Researcher: The target is a bacterial short subunit dehydrogenase.

Target sequence: MPTIAIVGAGPRLGLSIAKVFGRNGFSVALVARTQDKLDRLAVELGESGIDAAGFAADIMDRPPLIAAFTGIKERFGTIDVLEFSPAPHNPVPGITMTGPPPPPPSAPGC

Starting minibinder: SSRDRLAILLFELDENGDVARVTFEEVDKHGRLSRPPVEHTTIEGVVAYTVARRAENAAEDARQ

Predicted starting complex, target first:
Amino acid sequence: MPTIAIVGAGPRLGLSIAKVFGRNGFSVALVARTQDKLDRLAVELGESGIDAAGFAADIMDRPPLIAAFTGIKERFGTIDVLEFSPAPHNPVPGITMTGPPPPPPSAPGC
Amino acid sequence: SSRDRLAILLFELDENGDVARVTFEEVDKHGRLSRPPVEHTTIEGVVAYTVARRAENAAEDARQ
């Protein structure tokens, strides 16, 4: 069963994303700062038949975020999709719209 | 291989808090884009694309 990690989304958008992915057979991991808010969202998703759990982390602080991803893998086995919102021109450090460069230039001659 | 791929979804919101754009990125185990990013305008659209890409990646792995 594939897993989506939803990072930093508010309860309205995060729930909407979770429900559409959940209807498509994804388990849902919710990542945000406040555990009791995450637990309430996970309960609501469970009422819709979606396997969901919350993982509290400060997304601005890399070691707690890495620990959250480790917990997600322990709970669900995988992280197949990682979602960030909002992320227009100020994405989470290390994950940007400008990302890594395109495929290596040697691809056409190889 | 496709097992080392991660899909990353980046949501941009409009002034009303509604989804304006969702960018689908796929990265390899080194954090490099494995394909050019693809833009969507709805949650449903990007989810359908994600599901289709995962099925396609699985089919590619099965041929190897």

All structures and binding outcomes here are computed predictions, not laboratory measurements.

The first round is p.Leu10Phe + p.Arg54Glu. In the binder's first strand, Leu10 rests against target Phe84. In its helix, Arg54 touches target Pro2 and Phe26 and forms a salt bridge with Asp80. What happens?

Modeller: Predicted binding is weaker, so the starting design remains the incumbent. Phe10 keeps Phe84 and adds target Ala87, but Glu54 puts a negative charge beside Asp80. Trading attraction for repulsion is the likely cost, though neither mutation is tested alone.

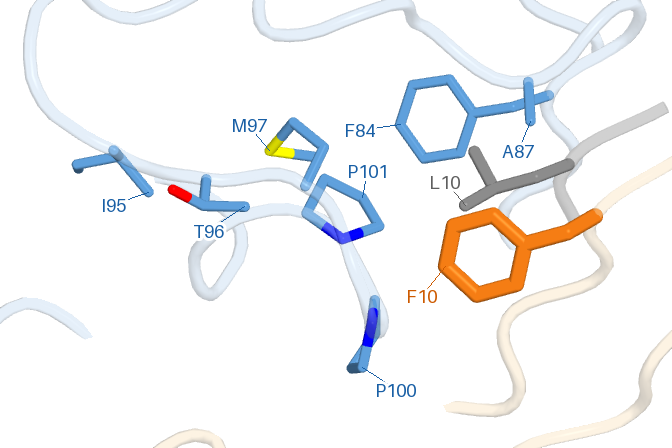
Close-up of p.Leu10Phe near target Phe84 and Ala87, with the old side chain gray, the new one orange and target residues blue. Dashes in these pictures mark polar contacts in a single prediction; a bond that most other predictions lack is treated as absent in the text.

Researcher: What about p.Ile43Thr? The binder's helical Ile43 lies against Ser16, Ile17 and Val20 of a target helix.

Modeller: It comes out behind in the prediction. Thr43 still reaches Ile17 and Val20 but loses Ser16, and the pose shifts. A smaller, more polar side chain probably covers this largely hydrophobic patch less well.

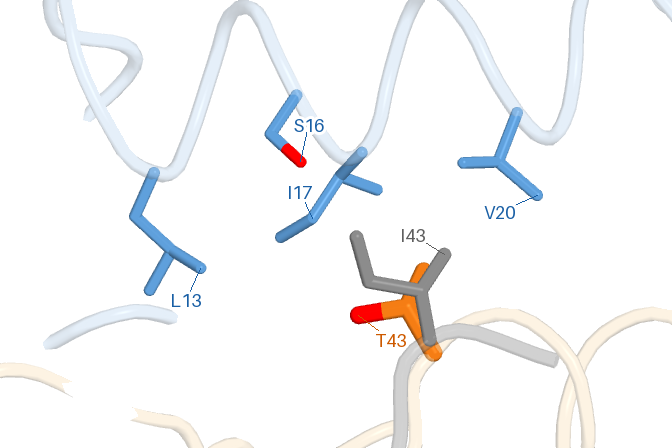
The p.Ile43Thr site with target Ser16, Ile17 and Val20.

Researcher: Next is p.Arg32Gln + p.Arg54Gln. Binder Arg32 sits in a loop without lasting target contact, while Arg54 again has its bridge to target Asp80.

Modeller: The pair is predicted to destabilize the complex. Gln32 makes no steady contact either, Gln54 only grazes target Phe26, Asp80 and Val81, and the binder moves. Glutamine cannot form a salt bridge, so both replacements of Arg54 suggest that its positive charge matters, although each comes with another mutation.

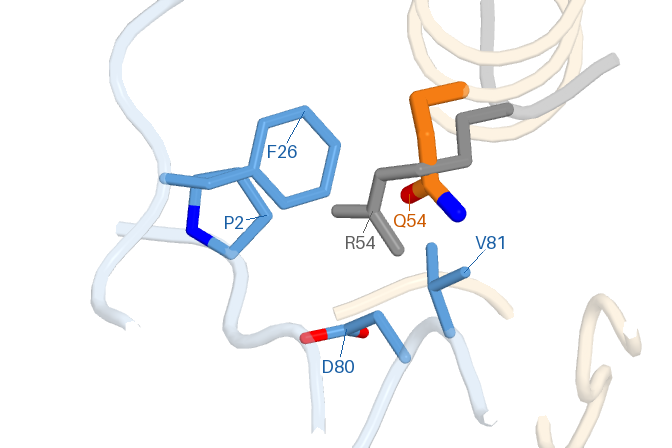
A view of p.Arg54Gln beside target Pro2, Phe26, Asp80 and Val81.

Researcher: And p.Phe11Tyr + p.Glu12Phe, in the binder's first strand? Phe11 contacts target Ile17, Glu83 and Ser85, with backbone hydrogen bonds to Phe84 and Ala87. Glu12 brushes target Met97.

Modeller: This variant falls behind the incumbent in the prediction. In a shifted pose, Tyr11 gains target Leu13 but loses Ser85 and the bond to Ala87, while Phe12 finds no stable partner. The added hydroxyl may be hard to accommodate, but the two effects cannot be separated.

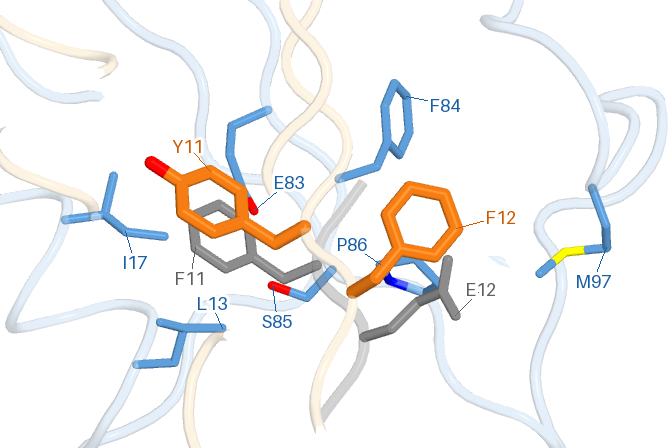
The p.Phe11Tyr + p.Glu12Phe sites with target Leu13, Ile17, Glu83, Ser85 and Met97.

Researcher: How does p.Lys29Val fare? Lys29 is in a binder loop and has no persistent contact with the target.

Modeller: Predicted binding is essentially unchanged. The pose shifts, but Val29 also stays clear of the target, so there is probably little to gain or lose.

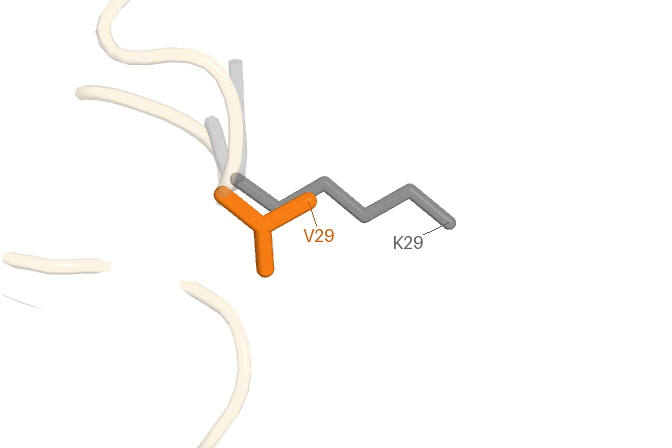
Close-up of p.Lys29Val, with no target residue near enough to draw.

Researcher: Consider p.Leu6Phe + p.Leu10Arg, both in the binder's first strand. Leu6 lies along target Ile79, Asp80, Val81 and Leu82, and Leu10 meets Phe84.

Modeller: The prediction puts it level with the incumbent. Phe6 retains only Asp80 and Arg10 just skims Phe84, while binder Glu44 settles against target Val20. Either these leucines contribute less than their contacts suggest, or the new contact compensates.

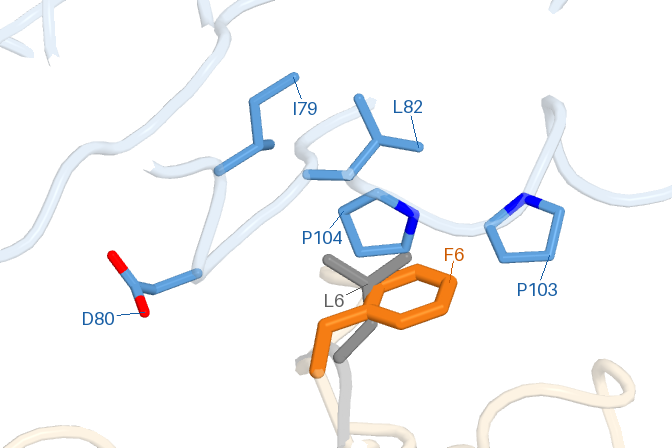
The p.Leu6Phe site near target Ile79, Asp80 and Leu82, with the old binder overlaid on the new pose.

Researcher: What does p.Thr23Val do? Thr23, in the binder's second strand, does not consistently touch the target.

Modeller: It makes no real difference to predicted binding. The pose moves, but Val23 remains out of steady contact. Exchanging a hydroxyl for a methyl group presumably matters little where nothing engages it.

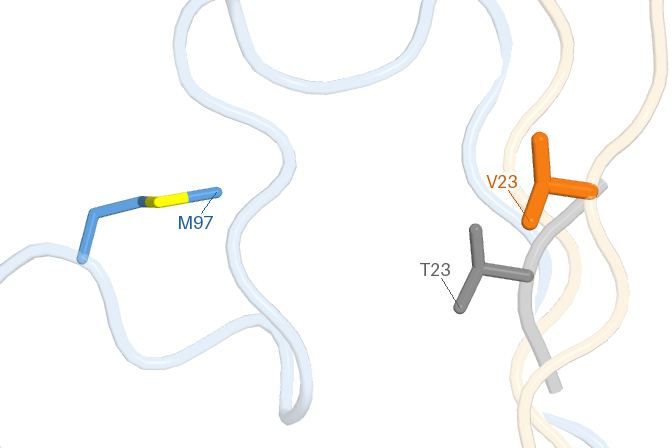
A view of p.Thr23Val with target Met97.

Researcher: Then p.Ala7Leu. Ala7, in the binder's first strand, touches target Val81 and makes backbone hydrogen bonds with Asp80 and Leu82.

Modeller: The two designs are about even in the prediction. Leu7 keeps those interactions, while binder Leu6 loses Asp80 and Val81. Strand pairing uses main-chain atoms, which may be why a larger side chain is tolerated.

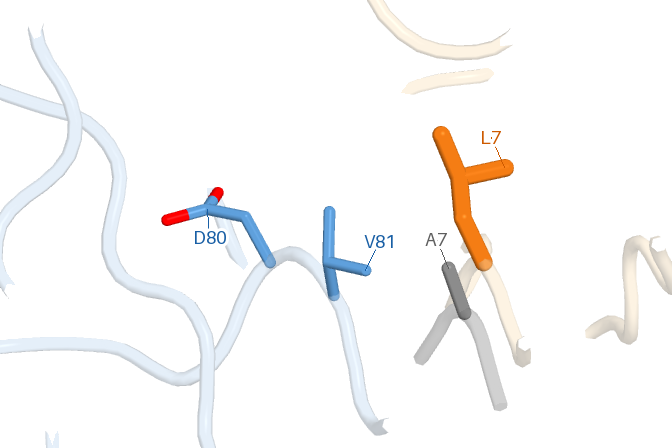
Close-up of p.Ala7Leu beside target Asp80 and Val81.

Researcher: What of p.Leu9Tyr, further along that strand? Binder Leu9 nestles against target Phe21, Val81 and Glu83, and its backbone bonds to Leu82 and Phe84.

Modeller: Predicted binding is much weaker. Tyr9 keeps the backbone bonds and Val81 but loses Phe21 and Glu83. The pose shifts, bringing binder Val46 onto target Phe21 and binder Thr50 onto target Phe26. The long, polar-tipped ring probably cannot fit where leucine sits between the target's helix and strand.

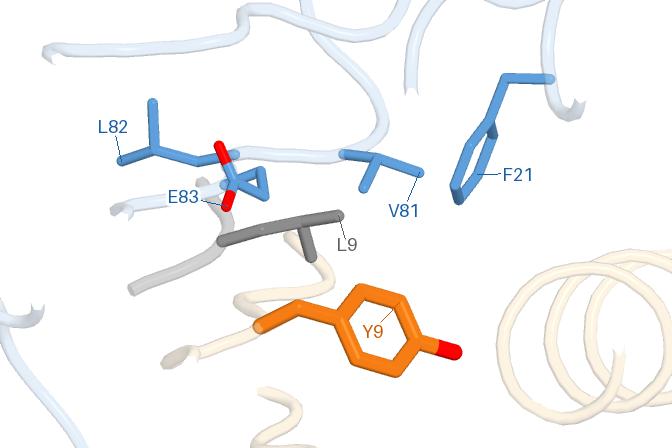
The p.Leu9Tyr site among target Phe21, Val81, Leu82 and Glu83.

Researcher: Now p.Arg32Ile + p.Glu44Ile. The binder's loop residue Arg32 has no regular partner, and its helical Glu44 only grazes target Val20.

Modeller: Predicted stability of the complex hardly changes. Neither isoleucine makes lasting contact, so the added hydrophobic surface apparently has nothing to bury itself against.

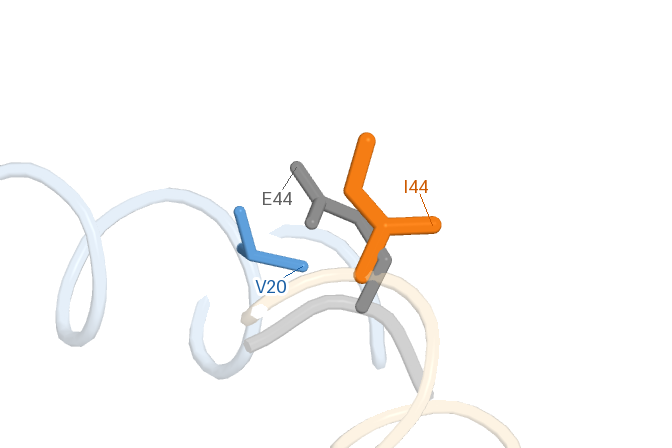
A view of p.Glu44Ile near target Val20.

Researcher: And p.Leu9Gly + p.Gly31Pro? Binder Leu9 has its contacts with target Phe21, Val81 and Glu83, and Gly31, in a binder loop, lightly touches target Pro100.

Modeller: This comes out far behind in the prediction. The binder cannot be placed reliably, so there are no new contacts to interpret. Glycine removes the hydrophobic side chain and tends to loosen a strand, while proline may strain the loop. Alongside the tyrosine result, this suggests that position 9 needs a close fit, though proline could share the blame.

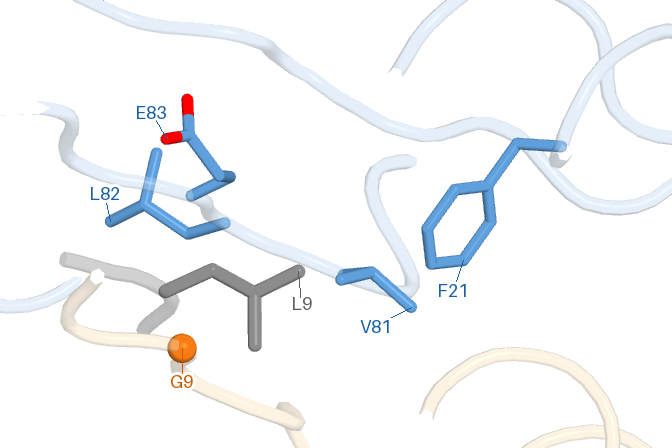
The p.Leu9Gly site with target Phe21, Val81, Leu82 and Glu83.

Researcher: How about p.Ala7Gly + p.Phe11His? Binder Ala7 touches target Val81, while Phe11 meets Ile17, Glu83 and Ser85. Both pair with the target through their backbones.

Modeller: Together they are predicted to destabilize the complex greatly. Gly7 keeps its backbone bonds but loses Val81. His11 touches target Leu13 and Ile17 and hydrogen-bonds to Glu83, yet loses Ser85 and the backbone bonds to Phe84 and Ala87. Binder Val19 gains contact with target Leu13 as binder Leu13 loses it. The new polar bond probably cannot repay the lost packing and strand pairing, but either mutation could be responsible.

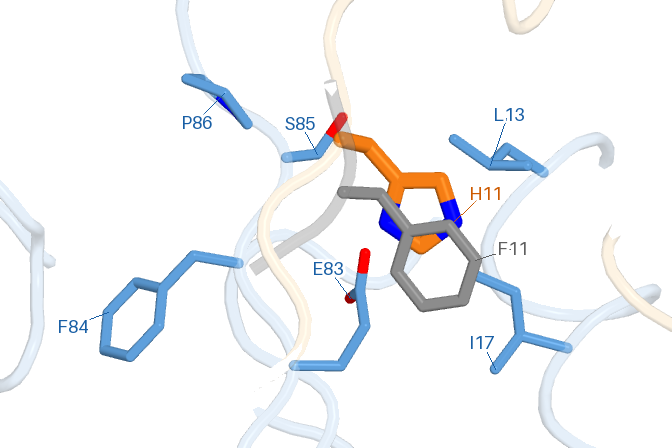
Close-up of p.Phe11His with target Leu13, Ile17, Glu83 and Phe84.

Researcher: Next comes p.Ala7Phe, replacing that same binder alanine, which touches target Val81 and bonds to Asp80 and Leu82.

Modeller: Predicted binding is stronger, and this design becomes the incumbent. Phe7 has the same partners as alanine, and binder Arg54 loses its packing against Asp80 while keeping the salt bridge. The contacts do not explain the gain. Bulk alone seems insufficient, since leucine here makes no difference.

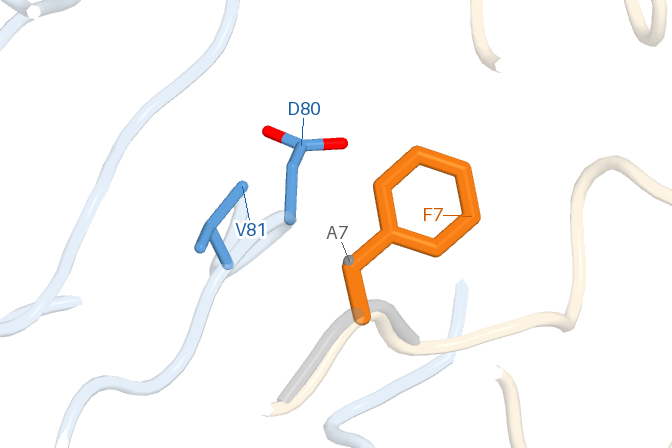
The p.Ala7Phe site beside target Asp80 and Val81, with the old binder overlaid on the new pose.

Researcher: On that background, what about p.Val47Ala + p.Ala52Ser in the binder's helix? Val47 contacts target Val20, Phe21 and Asn24, while Ala52 has no steady partner.

Modeller: The pair comes out ahead in the prediction, and both mutations join Phe7 in the incumbent. Ala47 retains only Phe21 and Ser52 stays off the target, but binder Glu44 now rests on target Val20 and binder Val46 on target Phe21. A smaller residue at 47 may let the helices sit together more comfortably, though a contribution from Ser52 cannot be excluded.

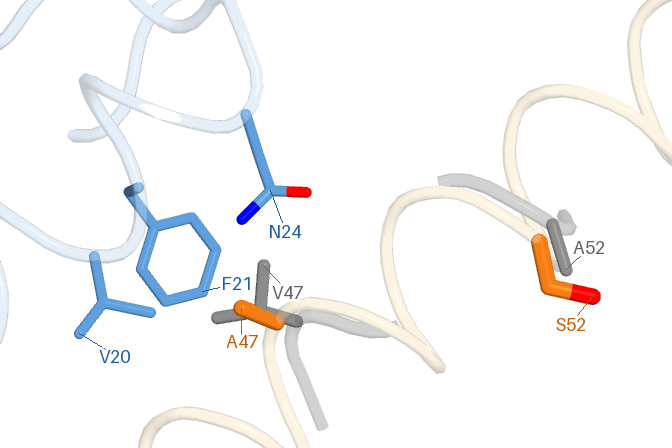
A view of p.Val47Ala + p.Ala52Ser with target Val20, Phe21 and Asn24.

Researcher: What follows from p.Glu25Lys? Glu25, in the binder's second strand, makes glancing contact with target Val92.

Modeller: Predicted binding stays about the same, and the incumbent stands. Lys25 has no lasting contact. With no charged partner evident on the target, reversing this charge probably matters little.

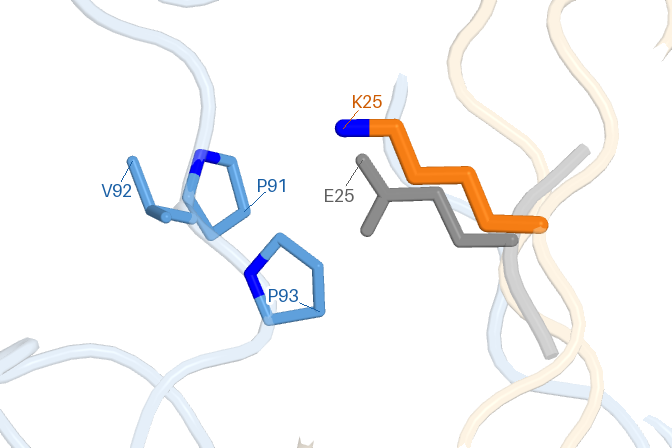
Close-up of p.Glu25Lys near target Pro91, Val92 and Pro93.

Researcher: And p.Gly17Tyr + p.Thr50Tyr? Gly17, in a binder loop, brushes target Arg12. The binder's helical Thr50 now lies against target Phe21 and Phe26.

Modeller: The prediction places this far behind the incumbent. Tyr17 makes no steady contact, and Tyr50 exchanges Phe21 for target Val81. The pose shifts, and binder Arg54 loses both Phe26 and its salt bridge to Asp80. The large ring at 50 may push the helix out of place, though losing a flexible loop glycine could also hurt.

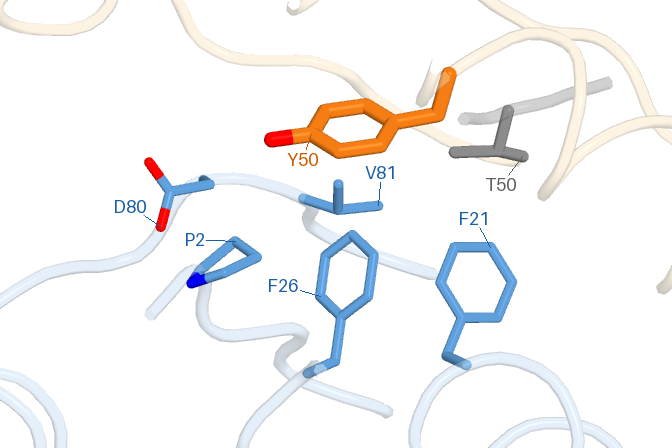
The p.Thr50Tyr site among target Phe21, Phe26, Asp80 and Val81.

Researcher: What about p.Thr50Val, at the same binder position against target Phe21 and Phe26?

Modeller: It roughly ties in the prediction, so threonine stays. Val50 keeps both aromatic partners, while binder Val46 loses Phe21. Valine and threonine have similar shapes, which suggests that size matters more here than the hydroxyl.

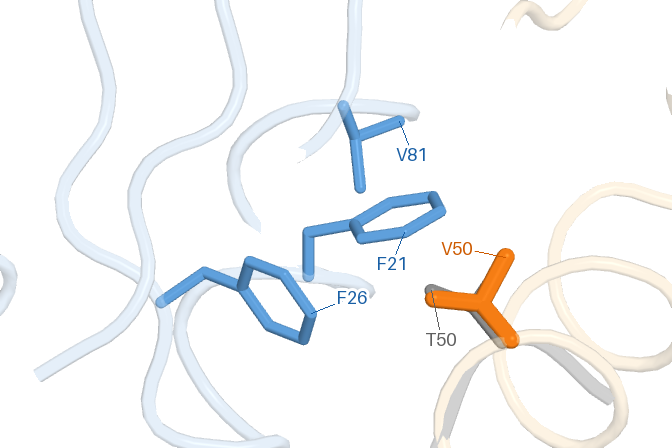
A view of p.Thr50Val with target Phe21, Phe26 and Val81.

Researcher: Which design is best overall?

Modeller: The one carrying p.Ala7Phe + p.Val47Ala + p.Ala52Ser. Its predicted binding is stronger than the starting design's, and its interface is modelled with confidence.

Final sequence: SSRDRLFILLFELDENGDVARVTFEEVDKHGRLSRPPVEHTTIEGVAAYTVSRRAENAAEDARQ

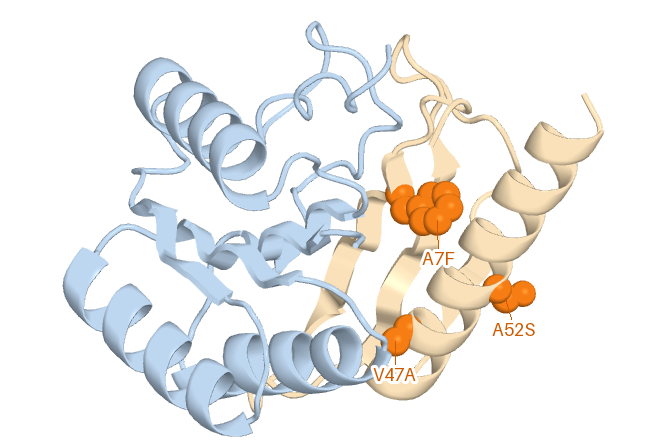
The whole final complex, with the target pale blue, the binder pale orange and side chains that differ from the start as orange spheres.

Researcher: So what does this target want from a binder?

Modeller: The predictions favor a strand that pairs with the target backbone at Asp80, Leu82 and Phe84, through binder positions 7, 9 and 11. Phenylalanine does best of the residues tried at 7, for unclear reasons. Leucine suits 9, against target Phe21 and Val81, and phenylalanine appears to suit 11, against target Ile17.

They also favor a helix covering the target's hydrophobic helical face. That means isoleucine at binder position 43, alanine at 47 (tested only with Ser52), compact threonine or valine at 50, and arginine at 54 to meet target Asp80.

The predictions argue most directly against tyrosine at 9 and threonine at 43. Paired mutations also caution against glycine at 7 or 9, polar rings at 11, a bulky ring at 50 and losing the positive charge at 54. Substitutions at peripheral binder positions 23, 25, 29, 32 and 44 offer no predicted gain.